Mutations in a minibinder against a DUF4240 domain-containing protein

The starting design was a 73-residue helical minibinder that lay with its first helix across the target, a DUF4240 domain-containing protein from Reticulibacter mediterranei. All structures and binding outcomes described here were computed, not measured.

Target sequence: MNRSTFWHLIERTQEEKHGDQEKQIALLREQLLHLSLEELQSFAHIVDELCSESYRPLLWAAAYLMNGGCSDDGFEYFRGWLIAQGATVFSQAVNDPDTLADVIPSHQRDLPESDFECEEILFLAQHVYHEKTGEEMPSPHRLKYPSLTREEIHLITDDVAVAQACPRLWALFHYKA

Starting binder sequence: MDDEIREKFRRRYYSMKRLKKAFREYLERTGAYGEREYSREEKRELFRRMLRENPDVVEEFTEEDMKVAREMM

Near the start of helix 1, binder F9 rested in a hydrophobic patch formed by target W60, Y64, I156 and T157. Further along, binder Y13 lay against target C70, S71 and G74 and hydrogen-bonded to E117, while binder K20 bonded to the backbone of target N67 and S114. Binder R6 and K17 formed salt bridges, the first with target D72 and the second with target D115 and E117. From helix 2, binder R40 and K43 paired with D110 and E113 in an acidic target loop, whose P112 met binder M72 from helix 4.

Each round mutated the best binder so far, called the parent, and was compared with it. Mutations always refer to the binder.

Round 1. R6N+M72Q was predicted to bind about as well as the parent and was not kept. Asparagine at position 6 gave up the salt bridge to target D72, and glutamine at 72 left target P112 to graze L65 through G68. The binder shifted, and its R40 lost target D110. Binder R10 took over the pairing with target D72, which may have offset the losses.

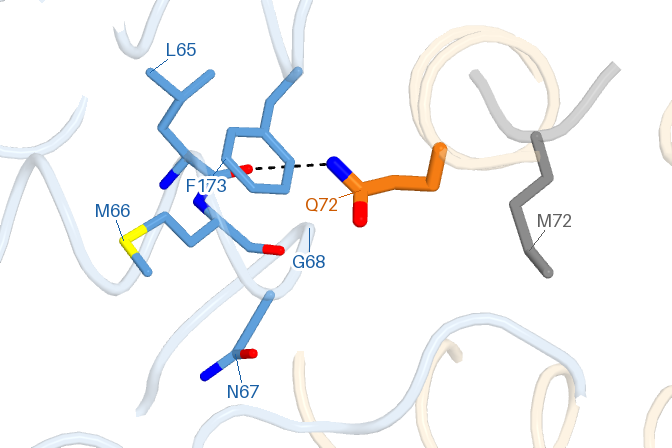
M72Q near target L65, M66, N67 and G68, with the old binder laid onto the new pose, the old side chain in gray, the new one in orange and target residues in blue. Throughout, dashed lines are the polar contacts of just the one model drawn; the text follows the consensus of the predictions, so the two can differ.

Round 2. Y13Q+M16L+K20Y sharply lowered predicted affinity, and the parent stayed. The variant could not be placed reliably on the target, so its contacts are unknown. In the parent, these helix 1 residues supplied the hydrogen bond to target E117, packing against target G68, and bonds to the target backbone. Removing an aromatic ring and a charged amine together plausibly disrupted the centre of the interface, though no single mutation can be blamed.

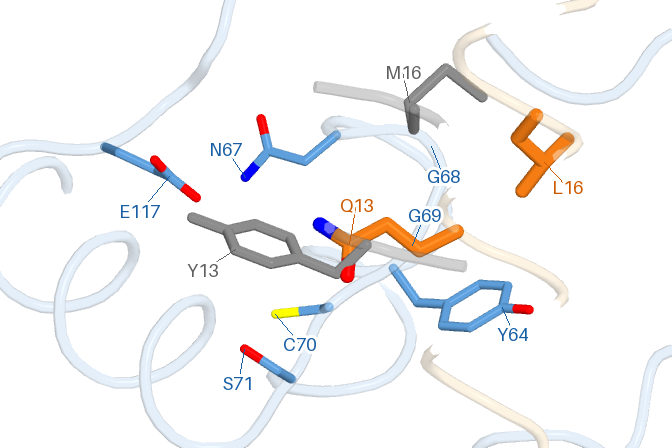
Y13Q and M16L with target Y64, N67, G68, G69, C70, S71 and E117.

Round 3. The E25D+M72L mutations boosted predicted affinity, and this variant became the parent. Position 25 in helix 1 had no lasting target contact with either side chain. Leucine at 72 touched target L111 as well as P112, and its branched, nonpolar side chain may suit this hydrophobic spot in an otherwise acidic loop. Elsewhere, binder M1 reached target W60 and binder R24 paired with target D115, while binder I5 left target I153. Neither mutation was tested alone.

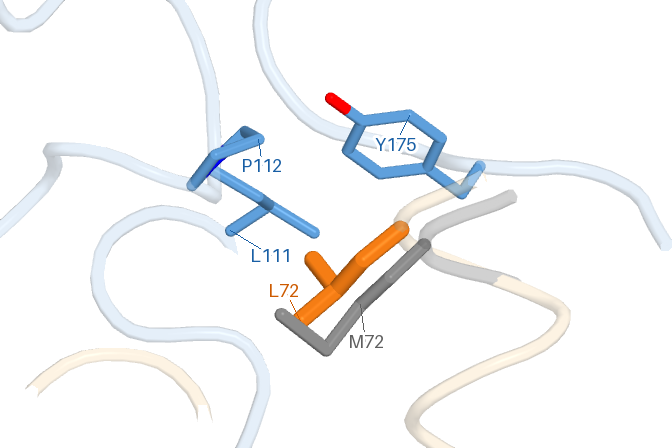
M72L beside target L111, P112 and Y175.

Round 4. For F9L+L72M, computed binding was essentially unchanged, and the parent was retained. In this parent, binder F9 touched target Y64 and T157; leucine instead met target W60, Y64 and I156, suggesting that the patch did not require an aromatic ring. The restored methionine at 72 only brushed target L111 and P112. Small opposing effects at the two sites could have cancelled.

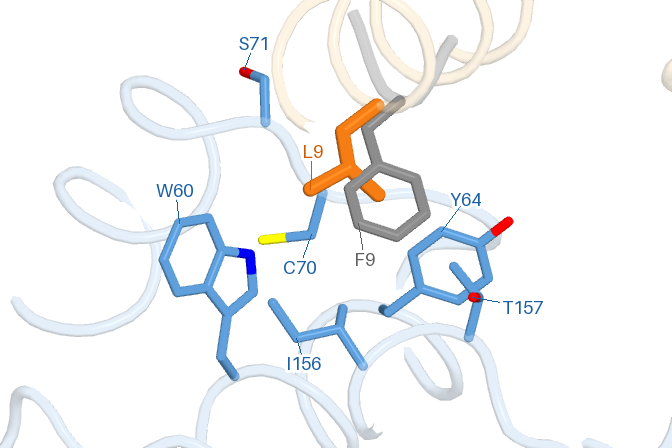
F9L among target W60, Y64, I156 and T157.

Round 5. The F9I+K20R variant was predicted to bind worse and was dropped. Isoleucine at 9 still occupied the hydrophobic patch. Arginine at 20 kept the bonds to the backbone of target N67 and S114 and spread along P112 through D115, but lacked lysine's additional hydrogen bond to S114. Binder F23 also lost target P112, and binder R24 lost target D115. The larger guanidinium group may have fitted this loop less well, although the isoleucine could also have contributed.

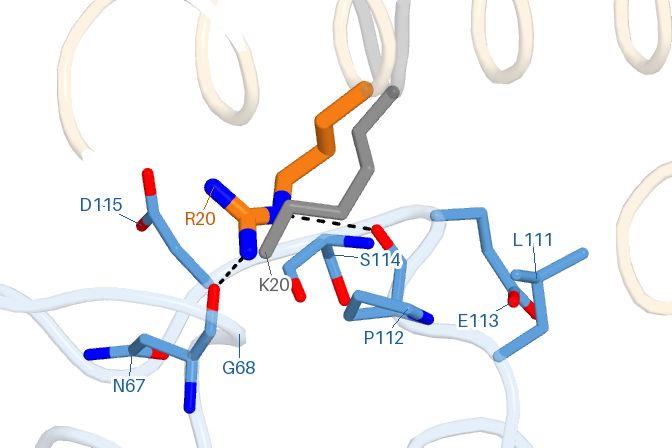
K20R with target N67, G68 and L111 through D115.

Round 6. The modelled interface of R24N+L72D was far worse than that of the parent, which stayed. Asparagine at 24 lost the salt bridge to target D115, and aspartate at 72 lost the packing against target L111 and P112. The binder shifted, and its Y14 no longer bonded to target D73. Removing a positive charge while adding a negative one probably suited this acidic surface poorly, and a carboxylate cannot replace leucine's nonpolar contact.

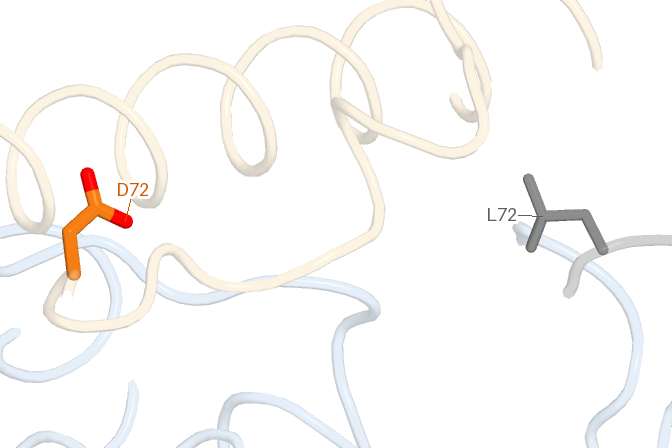
L72D, with the old binder laid onto the new pose and no target residue near enough to draw.

Round 7. F9L+K43Y+L72M left expected affinity about the same and was not carried forward. Lysine at 43 had formed a salt bridge with target E113 and bonded to the backbone of target H107; tyrosine exchanged these for packing against target D110, L111 and P112. Leucine at 9 again met target W60, Y64 and I156, while methionine at 72 scarcely reached target P112. The new packing, with a salt bridge from binder K17 to target D115, may have compensated for the lost polar contacts.

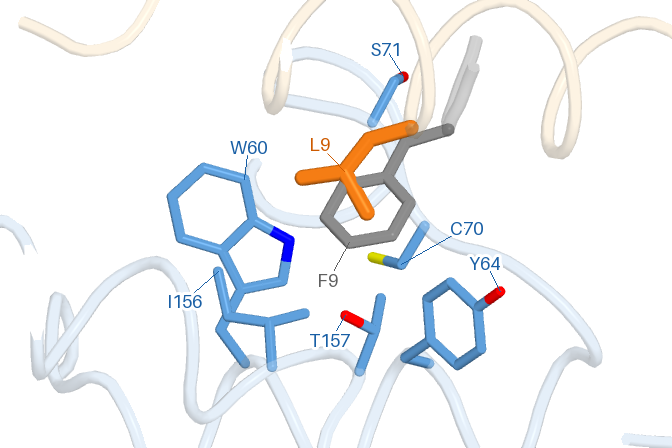
F9L with target W60, Y64, C70, S71, I156 and T157.

Round 8. The R10N+K20H+E37S mutations severely compromised predicted affinity and were discarded. Position 10 made only glancing contact before and after, and loop position 37 traded a hydrogen bond to target S106 for one to target D110. The largest change in contacts was at 20, where histidine rested on target E113 and made none of lysine's bonds to target N67 and S114. A shorter, mostly neutral side chain probably could not replace the amine, although that mutation was not isolated.

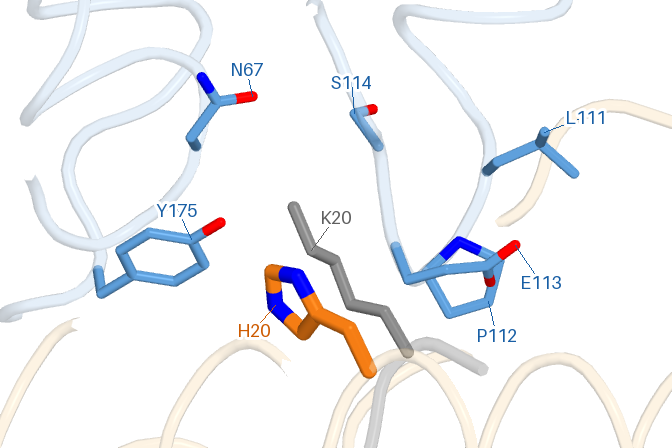
K20H near target N67, L111, P112, E113 and S114.

Round 9. No appreciable change in binding was predicted for F9L+R36K+D56E, so the parent stood. Leucine at 9 kept target Y64 and touched I156 in place of T157. Binder positions 36, in a loop, and 56, in helix 3, kept their charges and made no persistent contact with the target. The result again suggested that leucine was an adequate substitute for phenylalanine.

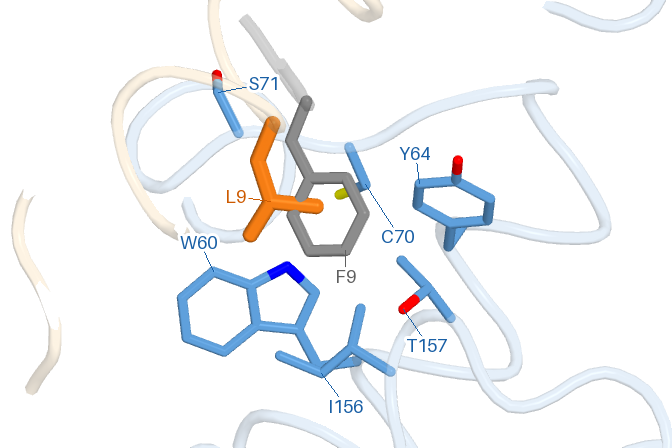
F9L facing target W60, Y64, I156 and T157.

Round 10. The F9L+A22L+E59A variant was predicted to bind better and became the parent. Leucine at 9 lay against target Y64 and I156, and binder I5 gained target I153 and H154, but both features had appeared in round 9 without benefit. Neither position 22 in helix 1 nor 59 in helix 3 engaged the target before or after, so the contacts did not explain the gain. A22L or E59A may have acted through the binder's own helix packing.

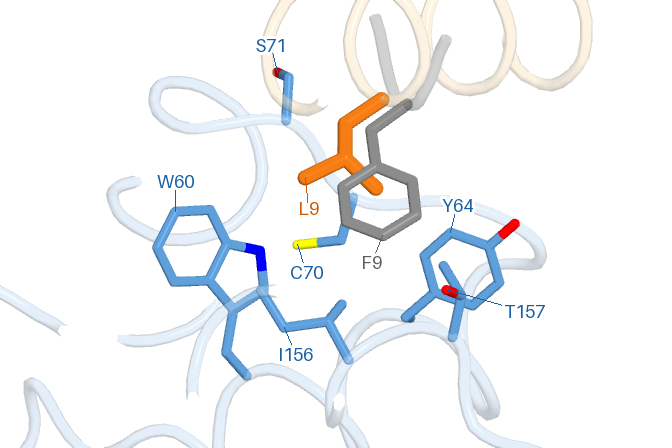
F9L surrounded by target W60, Y64, C70, S71, I156 and T157.

Round 11. L9I+R12Y+R44H gave a far poorer predicted interface than the parent and was rejected. Isoleucine at 9 kept target Y64 but exchanged I156 for T157. Tyrosine at 12, in helix 1, lay against target Y64, G68 and G69 without arginine's hydrogen bond to the G68 backbone, and histidine at 44, in helix 2, nearly lost target Y175. Removing two positive charges may have mattered, as may placing a beta-branched residue in a helix.

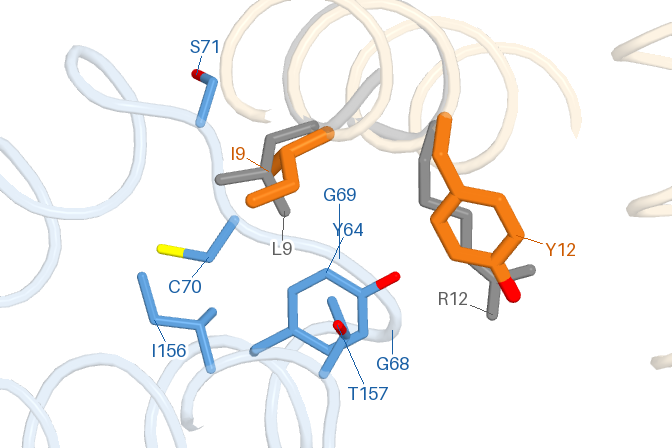
L9I and R12Y with target Y64, G68, G69, I156 and T157.

Round 12. R36K+D56E kept modelled affinity about level, and the parent was unchanged. Neither position held a target contact with its old or new side chain. Together with round 9, this suggested that the conservative pair was neutral, and by extension that F9L had little effect by itself.

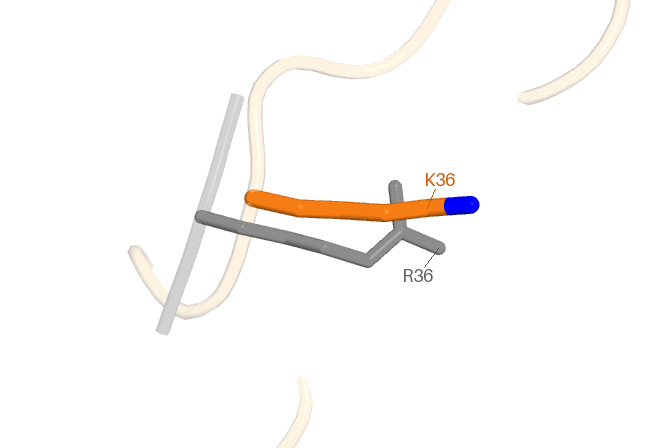
R36K, with no target residue close enough to show.

Round 13. The R6E+Y13F+K20P mutations greatly weakened predicted binding and were not kept. No dependable bound arrangement emerged, so any explanation rests on the parent's contacts. Glutamate at 6 put a negative charge where arginine had paired with target D72, and phenylalanine at 13 lacked the hydroxyl that bonded to target E117. Proline at 20 removed the amine serving target N67 and S114 and probably distorted helix 1. Any of these could have contributed.

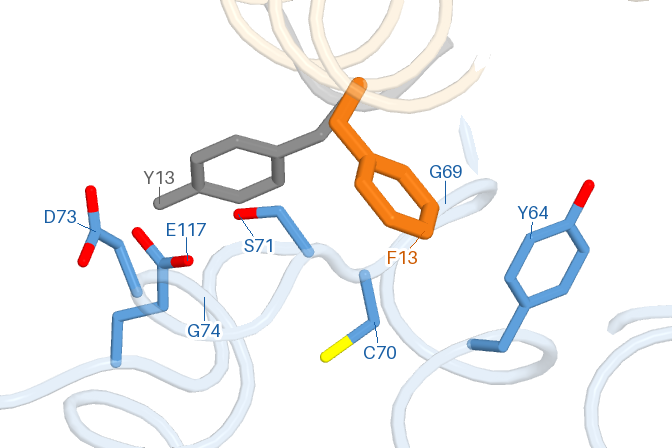
Y13F, with the variant laid onto the earlier design's pose, near target G69, C70, S71, G74 and E117.

Round 14. For K43Y+L72M, the computed change in binding was a large decrease, and the parent stayed. Tyrosine at 43 touched target L111 and P112 but lost the salt bridge to E113, while methionine at 72 lay against target N67 and G68 instead of L111. Binder R12 and M16 both lost their hold on target G68. The same pair had been tolerated alongside F9L in round 7, against an earlier parent and without A22L+E59A, so its cost appeared to depend on the surrounding sequence.

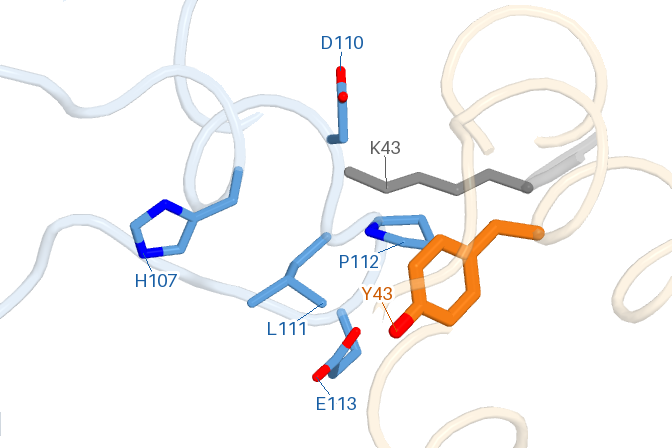
K43Y beside target H107, D110, L111, P112 and E113.

Round 15. The R29S+R36K variant was expected to bind about as well as the parent and was set aside. Position 29 in helix 1 and position 36 in the loop had no stable contact with the target in either design. Losing the arginine at 29 had no evident cost, suggesting that positive charge mattered mainly where it met the target.

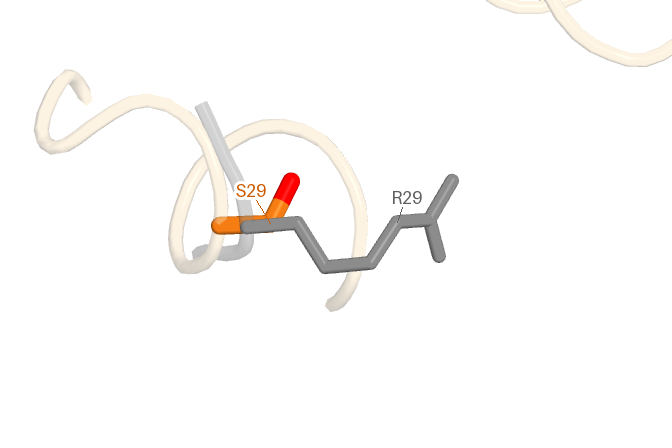
R29S, with no target residue within drawing range.

Round 16. The predicted interface of A32L+R36K was about equal to that of the parent, which was retained. Both loop positions lacked sustained target contacts before and after. The added hydrophobic bulk at 32 found no partner on the target, which probably explains the lack of benefit.

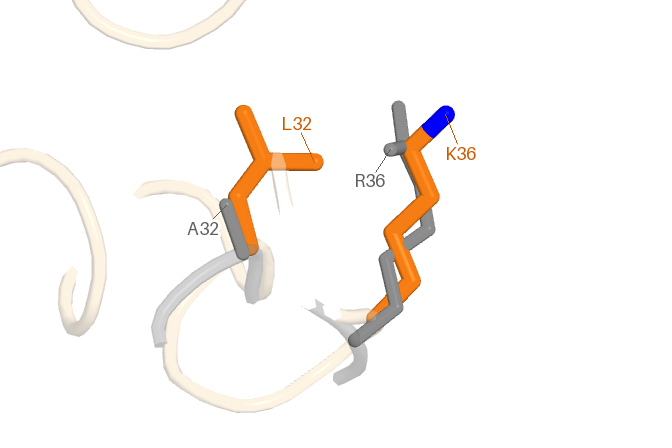
A32L and R36K, with no target residue near enough to appear.

Round 17. E37K+K43Y lowered predicted affinity and was not adopted. Lysine at 37 lost the hydrogen bond to target S106 and gained no lasting contact, despite the target's acidity. Tyrosine at 43 rested on target P112, giving up the packing with D110 and the salt bridge to E113. As in round 14, binder R12 and M16 lost target G68. The shared K43Y may therefore have disturbed the seating of helix 1 in this parent, though it was never tested alone.

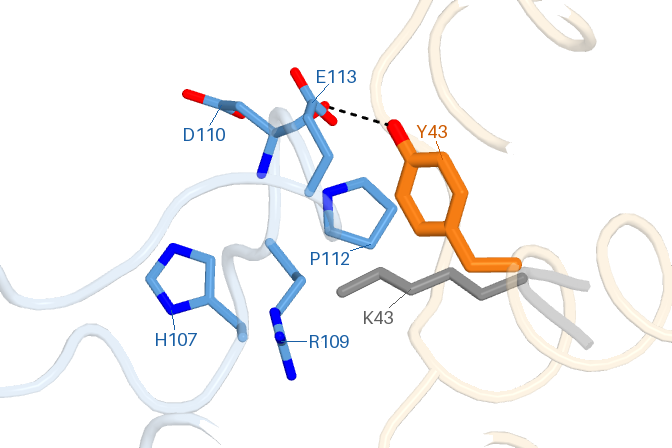
K43Y near target H107, R109, D110, P112 and E113.

The best design overall came from round 10. It carried F9L+A22L+E25D+E59A+M72L, had a confidently modelled interface, and was predicted to bind better than the starting design.

Final binder sequence: MDDEIREKLRRRYYSMKRLKKLFRDYLERTGAYGEREYSREEKRELFRRMLRENPDVVAEFTEEDMKVARELM

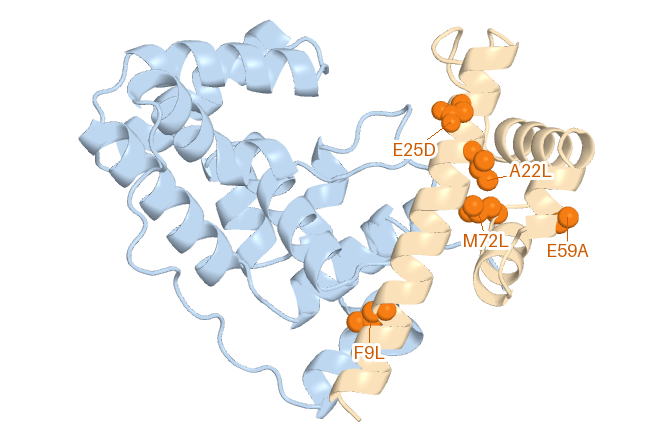
The whole final complex, with the target in pale blue, the binder in pale orange and side chains that differ from the start as orange spheres.

Against this target, the predictions favored a helix joining a hydrophobic patch to an acidic, loop-rich surface. At the patch around target Y64 and I156, binder position 9 accepted leucine or phenylalanine, whereas isoleucine appeared only in poorer variants. In the centre, the favored binder residues were R12 for the backbone of target G68, Y13 for target E117, and K20 for target N67 and S114. Every variant replacing one of these fared worse, even with arginine at 20, although all carried other mutations.

Around that centre, the predictions favored basic side chains at binder positions 6, 17, 40 and 43, opposite target D72, E117, D110 and E113, and leucine at binder position 72 beside target L111 and P112. They disfavored combinations that put acidic residues at 6 or 72, proline at 20 or, in the final sequence, tyrosine at 43. Mutations away from the interface were often neutral, but both improvements included them, so such positions remained worth varying while the central hydrogen bonds were preserved.